User: This antibody Fv covers a stretch of strands, a neighboring helix and nearby loops on a putative quinol monooxygenase from Alteromonadaceae.

The target is: GRSDAFTRGGFAIMPHATAPLSLMLYVVEKEVSLKKIILSGYIDVPNDQIKLVKSALPKHIELTQQENGCLTFKVTQRTNEPNIFDVYEEFVDKEAFEKHQKRVSNSDWGIASKNALRHYVITEV

The starting binder is: VH: QVQLQQSDAELVKPGASVKISCKASGYTFTRYLIHWAKQKPEQGLEWIGYIKPADGETKYNEKFKGKATLTADKSSSTAYMQLNSLTSEDSAVYFCKRSGLDHWGQGTTLTVSS VL: DIQMTQSPASLSVSVGETVTITCRASENIWDKLAWYQQKQGKSPQLLVYAADNLEDGVPSRFSGSGSGTQYSLKINSLQSEDFGSYYCQHLFFIPWTFGGGTRLEIK

Predicted starting complex, target first:
């Protein structure tokens, strides 16, 4: 996977003209920026899998919120459409997001939700 | 039954702009994204971007920023793509698609010719 | 951007044969891959989503497989209606790029 620590759009903080060399070296190192990852949308769970997905959800939320680099993680079942779960996720960088994807693929949630239709978009910001 | 009906083929001159429409029916328009794709005969398919009709949020493939502008009209359940500063490279078939991968418009052929 | 390398670009085969089309992603796309069939002059039609889930109404002779960066579409016992173009698309980070396509021709 690509590390966003050195990729496109690096932010530079320009020190004042008289800044000492150690500050300038620190600023150069800080120009390497991390792009936040946002996943937003919903999933559509087959009717015969809703109960299994619901039962796995509390642990999935708990484990995800404990992951390093997880900034926000929300999964909410709609009241009027019980097969639809709204999803909003923020991770500090791509590395954190991909570690999350790897853990989920082998998790109870990942297994329970494998056949869900995914209506979300993943972006770097 | 879900339908996405696109506007008719267009023949336009270089430098002009065109606005392609995608009228949705058979589902709640504001609950799904509308994606757009470009297809040239020899170059395959390219994803252009999406619009979220509920609030107007858009995301674009960087290649199409400045070229395409996506909008939606909730009252008419219609999504639009405007293409600006047309050149022969914009000649293609353009598709709208509802999120979920399974509902495509019929395509709109754009020909840019002097 | 994630690049999708699809092969072969074209294939000439007979009815009844078994065909495999492959797509390679430039990075792990975590099974977020769709396969489409497109007849000339028509919009694409979804065959497989999430790498190995067959879309409703698609004949069982089609199957998807793969993980990580390597994915395949297999067509067992080709029928005359299966000739046309095939595309993969990843649905990981935007932009959602497509493979270059495979034109499947009779003979």
């Amino acid at each position: 996977g690509r590390s966003d620590a050195f990729t496109r759009g690096g932010f530079a903080i320009m020190p004042h003209a008289t800044a000492p060399l150690s500050l300038m070296l620190y600023v150069v190192e800080k120009e390497v920026s991390l792009k936040k990852i946002i996943l937003s949308g919903y999933i559509d769970v087959p009717n015969d899998q809703i109960k299994l997905v619901k039962s796995a959800l509390p642990k999935h939320i708990e484990l995800t919120q404990q992951e390093n680099g997880c900034l926000t993680f929300k999964v909410t079942q709609r009241t009027n459409e019980p097969n639809i779960f709204d999803v909003y996720e923020e991770f500090v960088d791509k590395e954190a997001f991909e570690k999350h994807q790897k853990r989920v693929s082998n998790s109870d949630w990942g297994i329970a939700s494998k056949n869900a239709l995914r209506h979300y978009v993943i972006t770097e910001v | 039954q879900v339908q996405l009906q696109q506007s008719d083929a267009e023949l336009v001159k270089p430098g002009a702009s065109v606005k392609i429409s995608c009228k949705a029916s058979g589902y709640t328009f504001t609950r799904y994204l509308i994606h757009w794709a470009k297809q040239k005969p020899e170059q395959g398919l390219e994803w252009i971007g999406y619009i979220k009709p509920a609030d107007g949020e858009t995301k674009y493939n960087e290649k199409f920023k400045g070229k395409a502008t996506l909008t939606a009209d909730k009252s008419s359940s219609t999504a639009y793509m405007q293409l600006n500063s047309l050149t022969s490279e914009d000649s293609a078939v353009y598709f709208c698609k509802r999120s979920g991968l399974d509902h495509w418009g019929q395509g709109t052929t754009l020909t840019v010719s002097s | 951007d994630i690049q999708m390398t699809q092969s072969p670009a074209s294939l000439s085969v007979s009815v009844g044969e078994t065909v495999t089309i492959t797509c390679r992603a430039s990075e792990n796309i975590w099974d977020k891959l769709a396969w489409y069939q497109q007849k000339q002059g028509k919009s694409p039609q979804l065959l497989v989503y999430a790498a190995d889930n067959l879309e409703d109404g698609v004949p069982s002779r089609f199957s998807g497989s793969g993980s990580g960066t390597q994915y395949s579409l297999k067509i067992n016992s080709l029928q005359s209606e299966d000739f046309g173009s095939y595309y993969c698309q990843h649905l990981f980070f935007i932009p959602w790029t497509f493979g270059g396509g495979t034109r499947l021709e009779i003979k």

How should I read its mutants?

Expert: Every structure and effect is computed, not measured, with outcomes drawn from comparing predicted interfaces. Each mutant builds on the best design so far, the reference. Binder residues carry HC or LC for heavy or light chain, numbered sequentially along each; unprefixed residues are the target's.

User: HC R31 forms a salt bridge with E81 near the like-charged R78, and HC Y50 rests on V121. With HC R31→V and HC Y50→M, is predicted binding less or more avid?

Expert: Far less avid, with no reliable pose. Losing the salt bridge or the aromatic ring could be responsible.

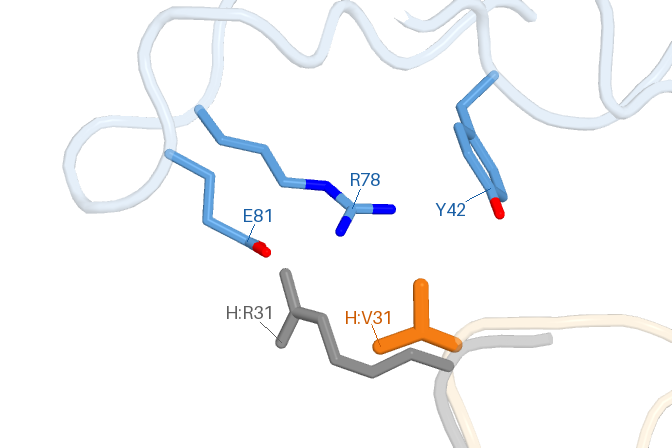
HC R31→V is overlaid on the reference pose near Y42, R78 and E81, with the old side chain gray, the new orange and target residues blue. Only one of the repeated predictions is pictured each time, with dashes for its possible hydrogen bonds; the text goes by what most predictions agree on, which may be fewer bonds.

User: LC K32 hydrogen-bonds to Q101 and Y120, while LC F93 nestles among I37, K94, F97 and I122 through E124. Do LC K32→D and LC F93→Y make the binder less sticky?

Expert: Yes, far less in the prediction, and its placement becomes uncertain. The reversed charge may be at fault, or the hydroxyl added to a snug, partly hydrophobic site.

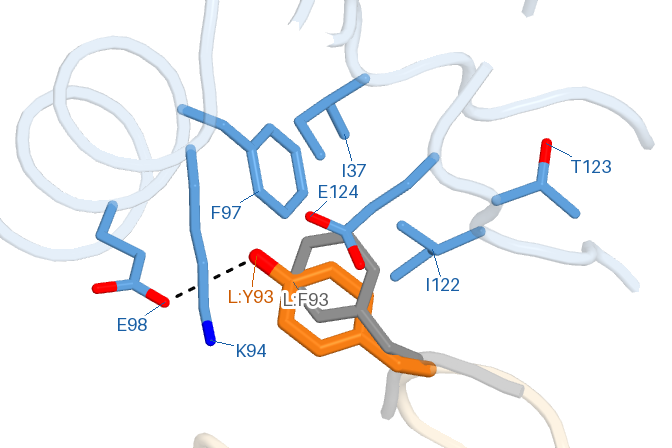
LC F93→Y is shown among I37, K94, F97 and I122.

User: LC Y49, in the framework, lies against L117. Should LC Y49→D bind worse than the reference?

Expert: Yes, it is expected to bind far worse, and no dependable pose emerges. A short, charged aspartate is probably a poor cover for leucine.

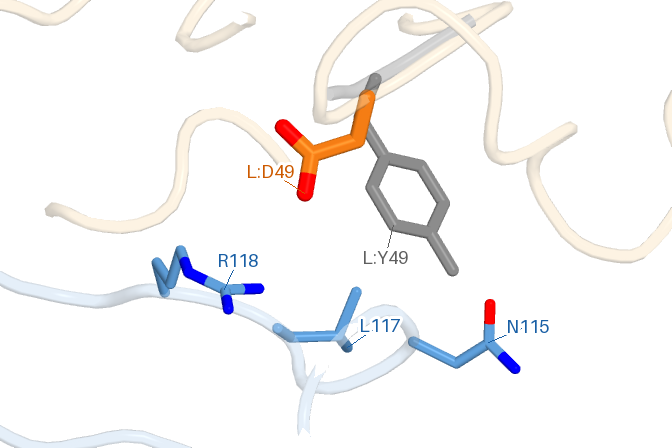
LC Y49→D appears beside N115, L117 and R118.

User: LC F92 presses against F97 and I122. Does the LC F92→Y mutant retain less affinity?

Expert: No, it is predicted to hold more, and becomes the reference. The ring keeps its packing and adds hydrogen bonds to E98 and Q101 on the helix. These likely outweigh the bond LC K32 loses to Q101.

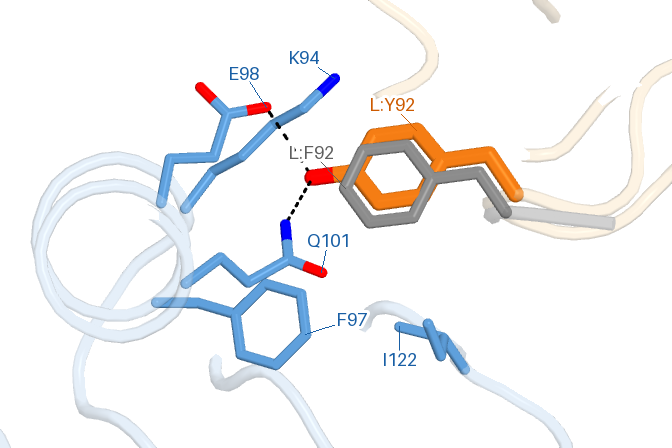
LC F92→Y is shown with F97, E98, Q101 and I122.

User: LC K32 now only grazes Q101, Y120 and I122. Is LC K32→S bad news for binding?

Expert: Yes, modelled binding weakens. Serine hydrogen-bonds to R118, but LC Y92 loses its bond to Q101, so the long lysine may help organize its neighbors.

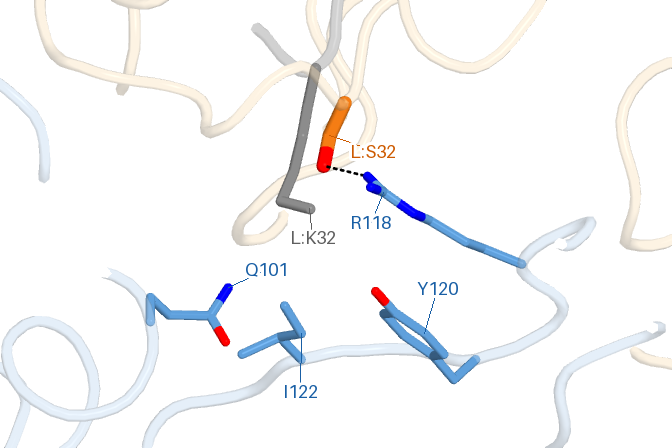
LC K32→S appears near Q101, R118, Y120 and I122.

User: HC Y50 contacts V121, and HC G100 brushes H119. Where does a mutant with HC Y50→F and HC G100→R stand?

Expert: About level in predicted binding, so the reference stays. Phenylalanine still meets V121, while arginine lies against H119 and forms a salt bridge with D44. These contacts don't explain the lack of gain.

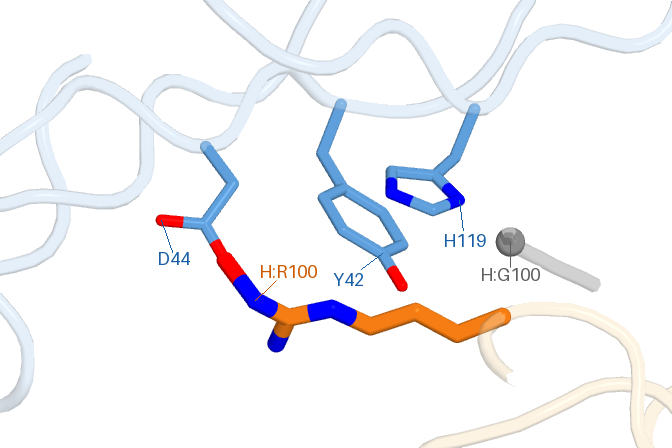
HC G100→R is shown with Y42, D44 and H119.

User: Take HC G100 beside H119 again, and LC F93 in its site by F97 and I122. With HC G100→R and LC F93→Y, is binding less or more avid?

Expert: Far less avid, the prediction says, with no trustworthy pose. Both mutants containing LC F93→Y fare badly, which casts suspicion on that hydroxyl, though neither isolates it.

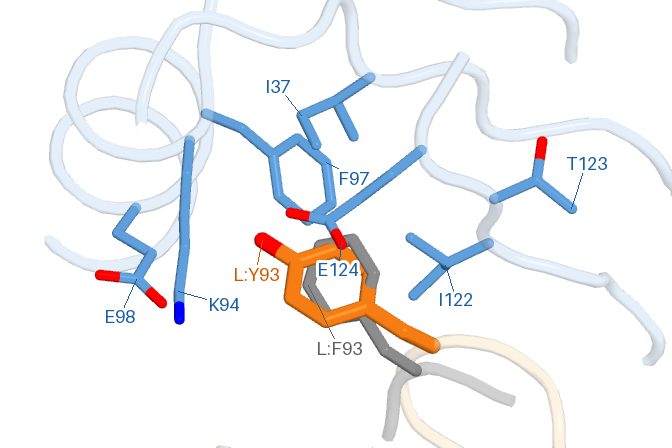
LC F93→Y appears amid I37, F97, I122 and E124.

User: HC L101 leans on L117, and LC E27 pairs with K94 near E98. Do HC L101→G and LC E27→R make the binder less sticky?

Expert: Yes, far less as modelled, and it cannot be placed confidently. Glycine removes a hydrophobic side chain, and arginine may repel K94; either could matter.

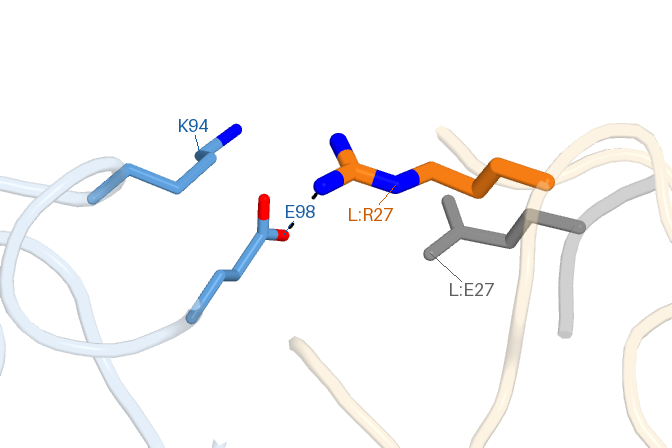
LC E27→R is shown beside K94 and E98.

User: HC G100 skims H119, while HC D102 has no consistent target contact. Should HC G100→S with HC D102→G bind worse?

Expert: No, it is predicted to bind far better, and both edits enter the reference. Each new residue touches H119 lightly, and serine also brushes R118 and Y120. Elsewhere, HC R31 gains packing and a backbone hydrogen bond with R78, and HC Y32 bonds to E81. The edited CDR-H3 loop may let the heavy chain settle more closely.

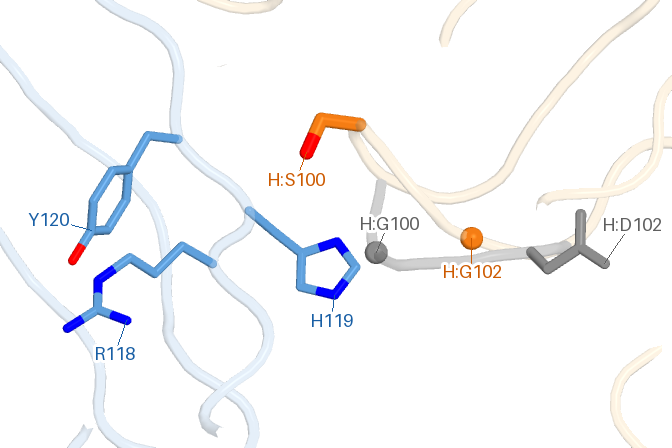
HC G100→S and HC D102→G appear near R118, H119 and Y120, with the old binder overlaid on the new pose.

User: HC Y50 meets V121, while HC L101 covers L117 and makes a backbone hydrogen bond with H119. Do HC Y50→F and HC L101→I leave less affinity?

Expert: Yes, far less predicted affinity. Phenylalanine keeps its contact, but isoleucine hardly reaches L117 or H119. Packing also disappears between HC S99 and Y42, and between LC I94 and V121. Branching near the backbone may distort the loop, though isoleucine is not tested alone.

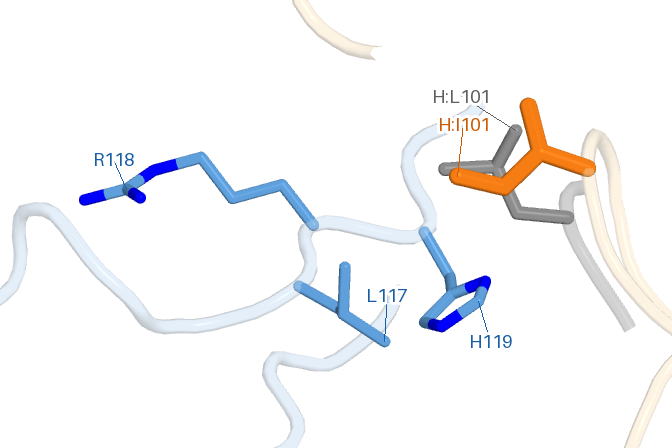
HC L101→I is shown with L117, R118 and H119.

User: LC Y92 sits against F97 and I122 and bonds to E98 and Q101. Is LC Y92→I bad news?

Expert: Yes, very bad news for modelled binding, leaving the pose unresolved. Isoleucine has neither the ring nor the hydroxyl that this site seems to reward.

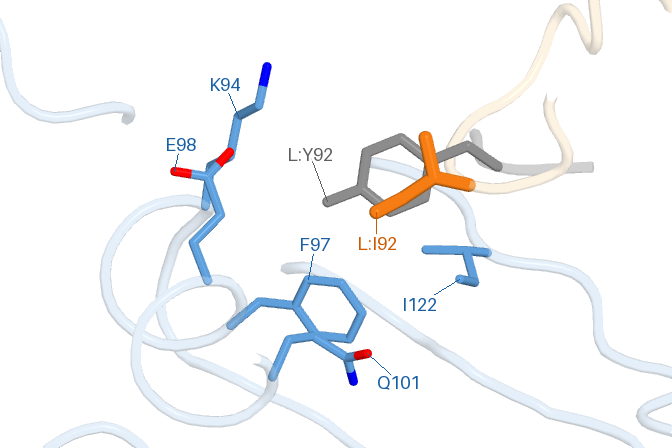
LC Y92→I appears beside F97, E98, Q101 and I122.

User: LC W96 rests on V121. Where does LC W96→F stand?

Expert: Behind the reference in predicted binding. The smaller ring still meets V121, but LC I94 no longer does, and HC L101 loses its backbone bond with H119. Tryptophan's bulk may support both loops.

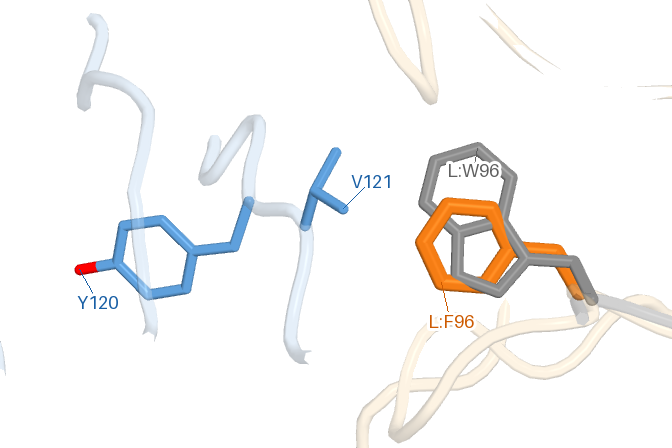
LC W96→F is shown with Y120 and V121.

User: HC L101 and LC Y49 both contact L117, and the former also bonds to H119. With HC L101→P and LC Y49→T, is binding less or more avid?

Expert: Far less avid, as computed. Proline only grazes L117 and H119, and threonine makes no lasting contact. HC R31 and HC Y32 trade their hydrogen bonds with R78 and E81 for packing on I84 and H119. Uncovering L117 plausibly contributes to the loss.

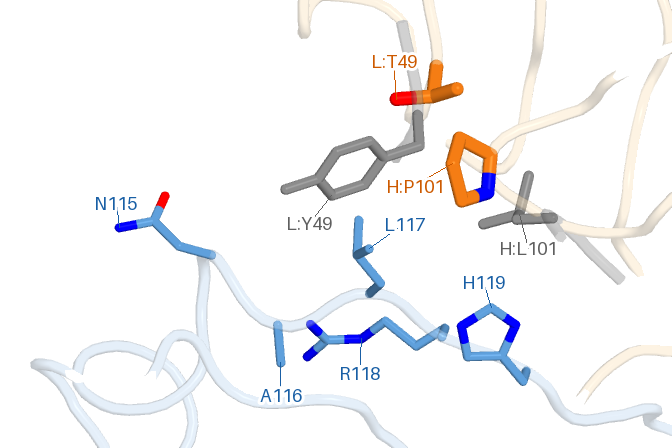
HC L101→P and LC Y49→T appear along N115 through H119.

User: HC R31 engages R78 and E81, while HC S100 lightly touches R118 through Y120. Do HC R31→N and HC S100→P make the binder less sticky?

Expert: Yes, it is expected to be far less sticky. Asparagine hydrogen-bonds with Y42, R78 and E81, and proline meets H119, but HC Y32 loses its bond to E81 and HC S99 its hold on Y42. The new contacts apparently cannot replace the old network.

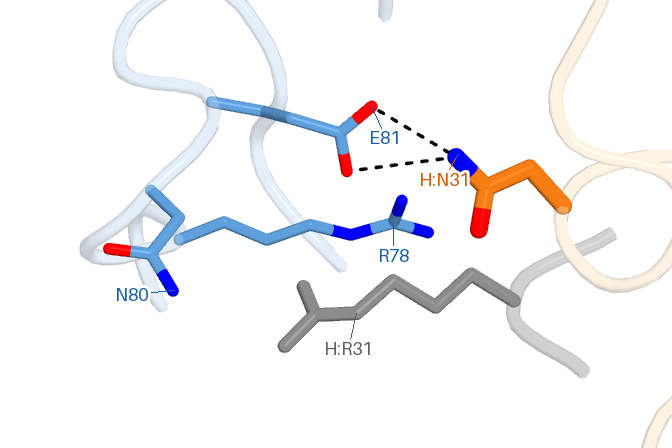
HC R31→N is shown near R78, N80 and E81.

User: HC S99 bonds to Y42 and fits against it and H119; HC G102 just reaches H119. Should HC S99→N with HC G102→F bind worse?

Expert: Yes, far worse by prediction. Asparagine makes only glancing contacts, phenylalanine finds no steady partner, and the hydrogen bonds from HC R31 to R78 and HC Y32 to E81 vanish. Larger side chains here may unseat the heavy chain.

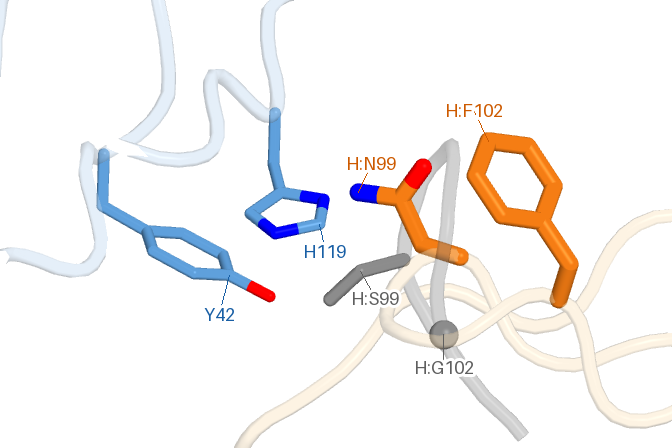
HC S99→N and HC G102→F appear with Y42 and H119.

User: LC E55 grazes L117. LC I94 contacts V121 and T123 and bonds backbone to backbone with I122. Do LC E55→A and LC I94→L leave less affinity?

Expert: No, predicted affinity rises, and this mutant becomes the reference. Leucine keeps the same contacts, alanine has no steady ones, and HC R31 loses its salt bridge with E81. The contacts don't account for the gain.

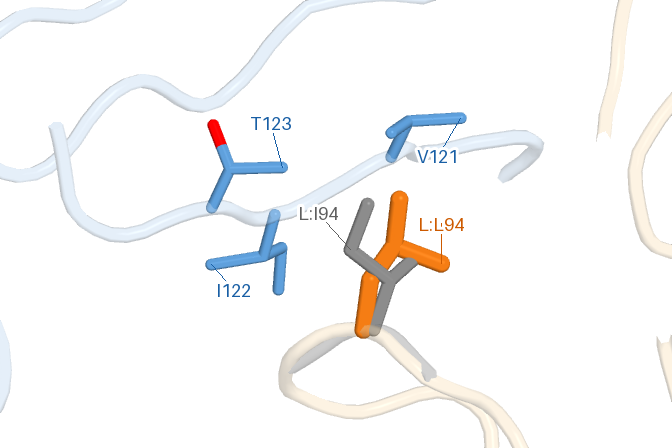
LC I94→L is shown beside V121, I122 and T123.

User: LC W96 still lies on V121. Is LC W96→L bad news for binding?

Expert: Yes, computed binding is weaker. Leucine loses steady contact with the target and, like phenylalanine, is probably too small.

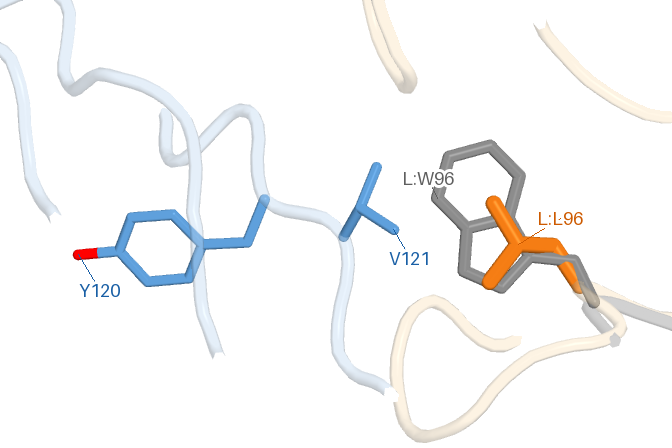
LC W96→L appears near Y120 and V121.

User: Which design is best overall?

Expert: The one carrying HC G100→S, HC D102→G, LC E55→A, LC F92→Y and LC I94→L. It has a confidently modelled interface and is predicted to bind far better than the start.

Its sequence is: VH: QVQLQQSDAELVKPGASVKISCKASGYTFTRYLIHWAKQKPEQGLEWIGYIKPADGETKYNEKFKGKATLTADKSSSTAYMQLNSLTSEDSAVYFCKRSSLGHWGQGTTLTVSS VL: DIQMTQSPASLSVSVGETVTITCRASENIWDKLAWYQQKQGKSPQLLVYAADNLADGVPSRFSGSGSGTQYSLKINSLQSEDFGSYYCQHLYFLPWTFGGGTRLEIK

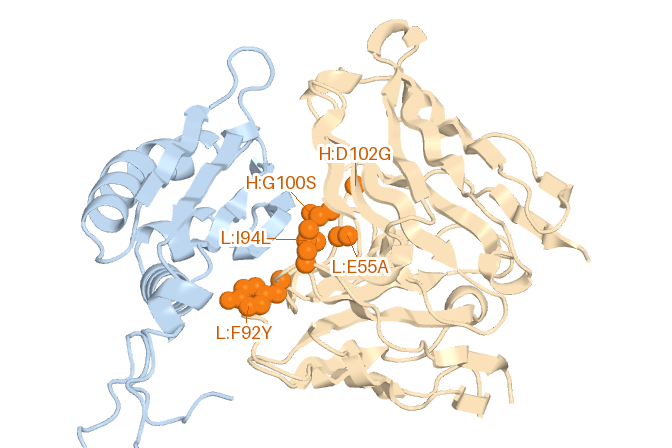
The final complex shows the target pale blue and the binder pale orange, with side chains that differ from the start as orange spheres.

User: What does this target want from a binder?

Expert: The predictions favor aromatic cover for its hydrophobic patches: LC Y92 and LC F93 over F97 and I122, LC W96 on V121, and LC Y49 on L117. A hydroxyl helps at LC 92, where it reaches E98 and Q101, but is suspect at LC 93. LC L94 pairs its backbone with I122, and lysine is preferred at LC 32.

Around Y42 and H119, they favor small residues at HC 99, HC 100 and HC 102, with leucine at HC 101, while HC R31 and HC Y32 engage the loop bearing R78 and E81. That heavy-chain advice rests on paired edits, so it is less certain for any one position.

They argue against shrinking LC W96, removing the rings at LC 49 and LC 92, and adding a polar contact at the expense of neighboring ones.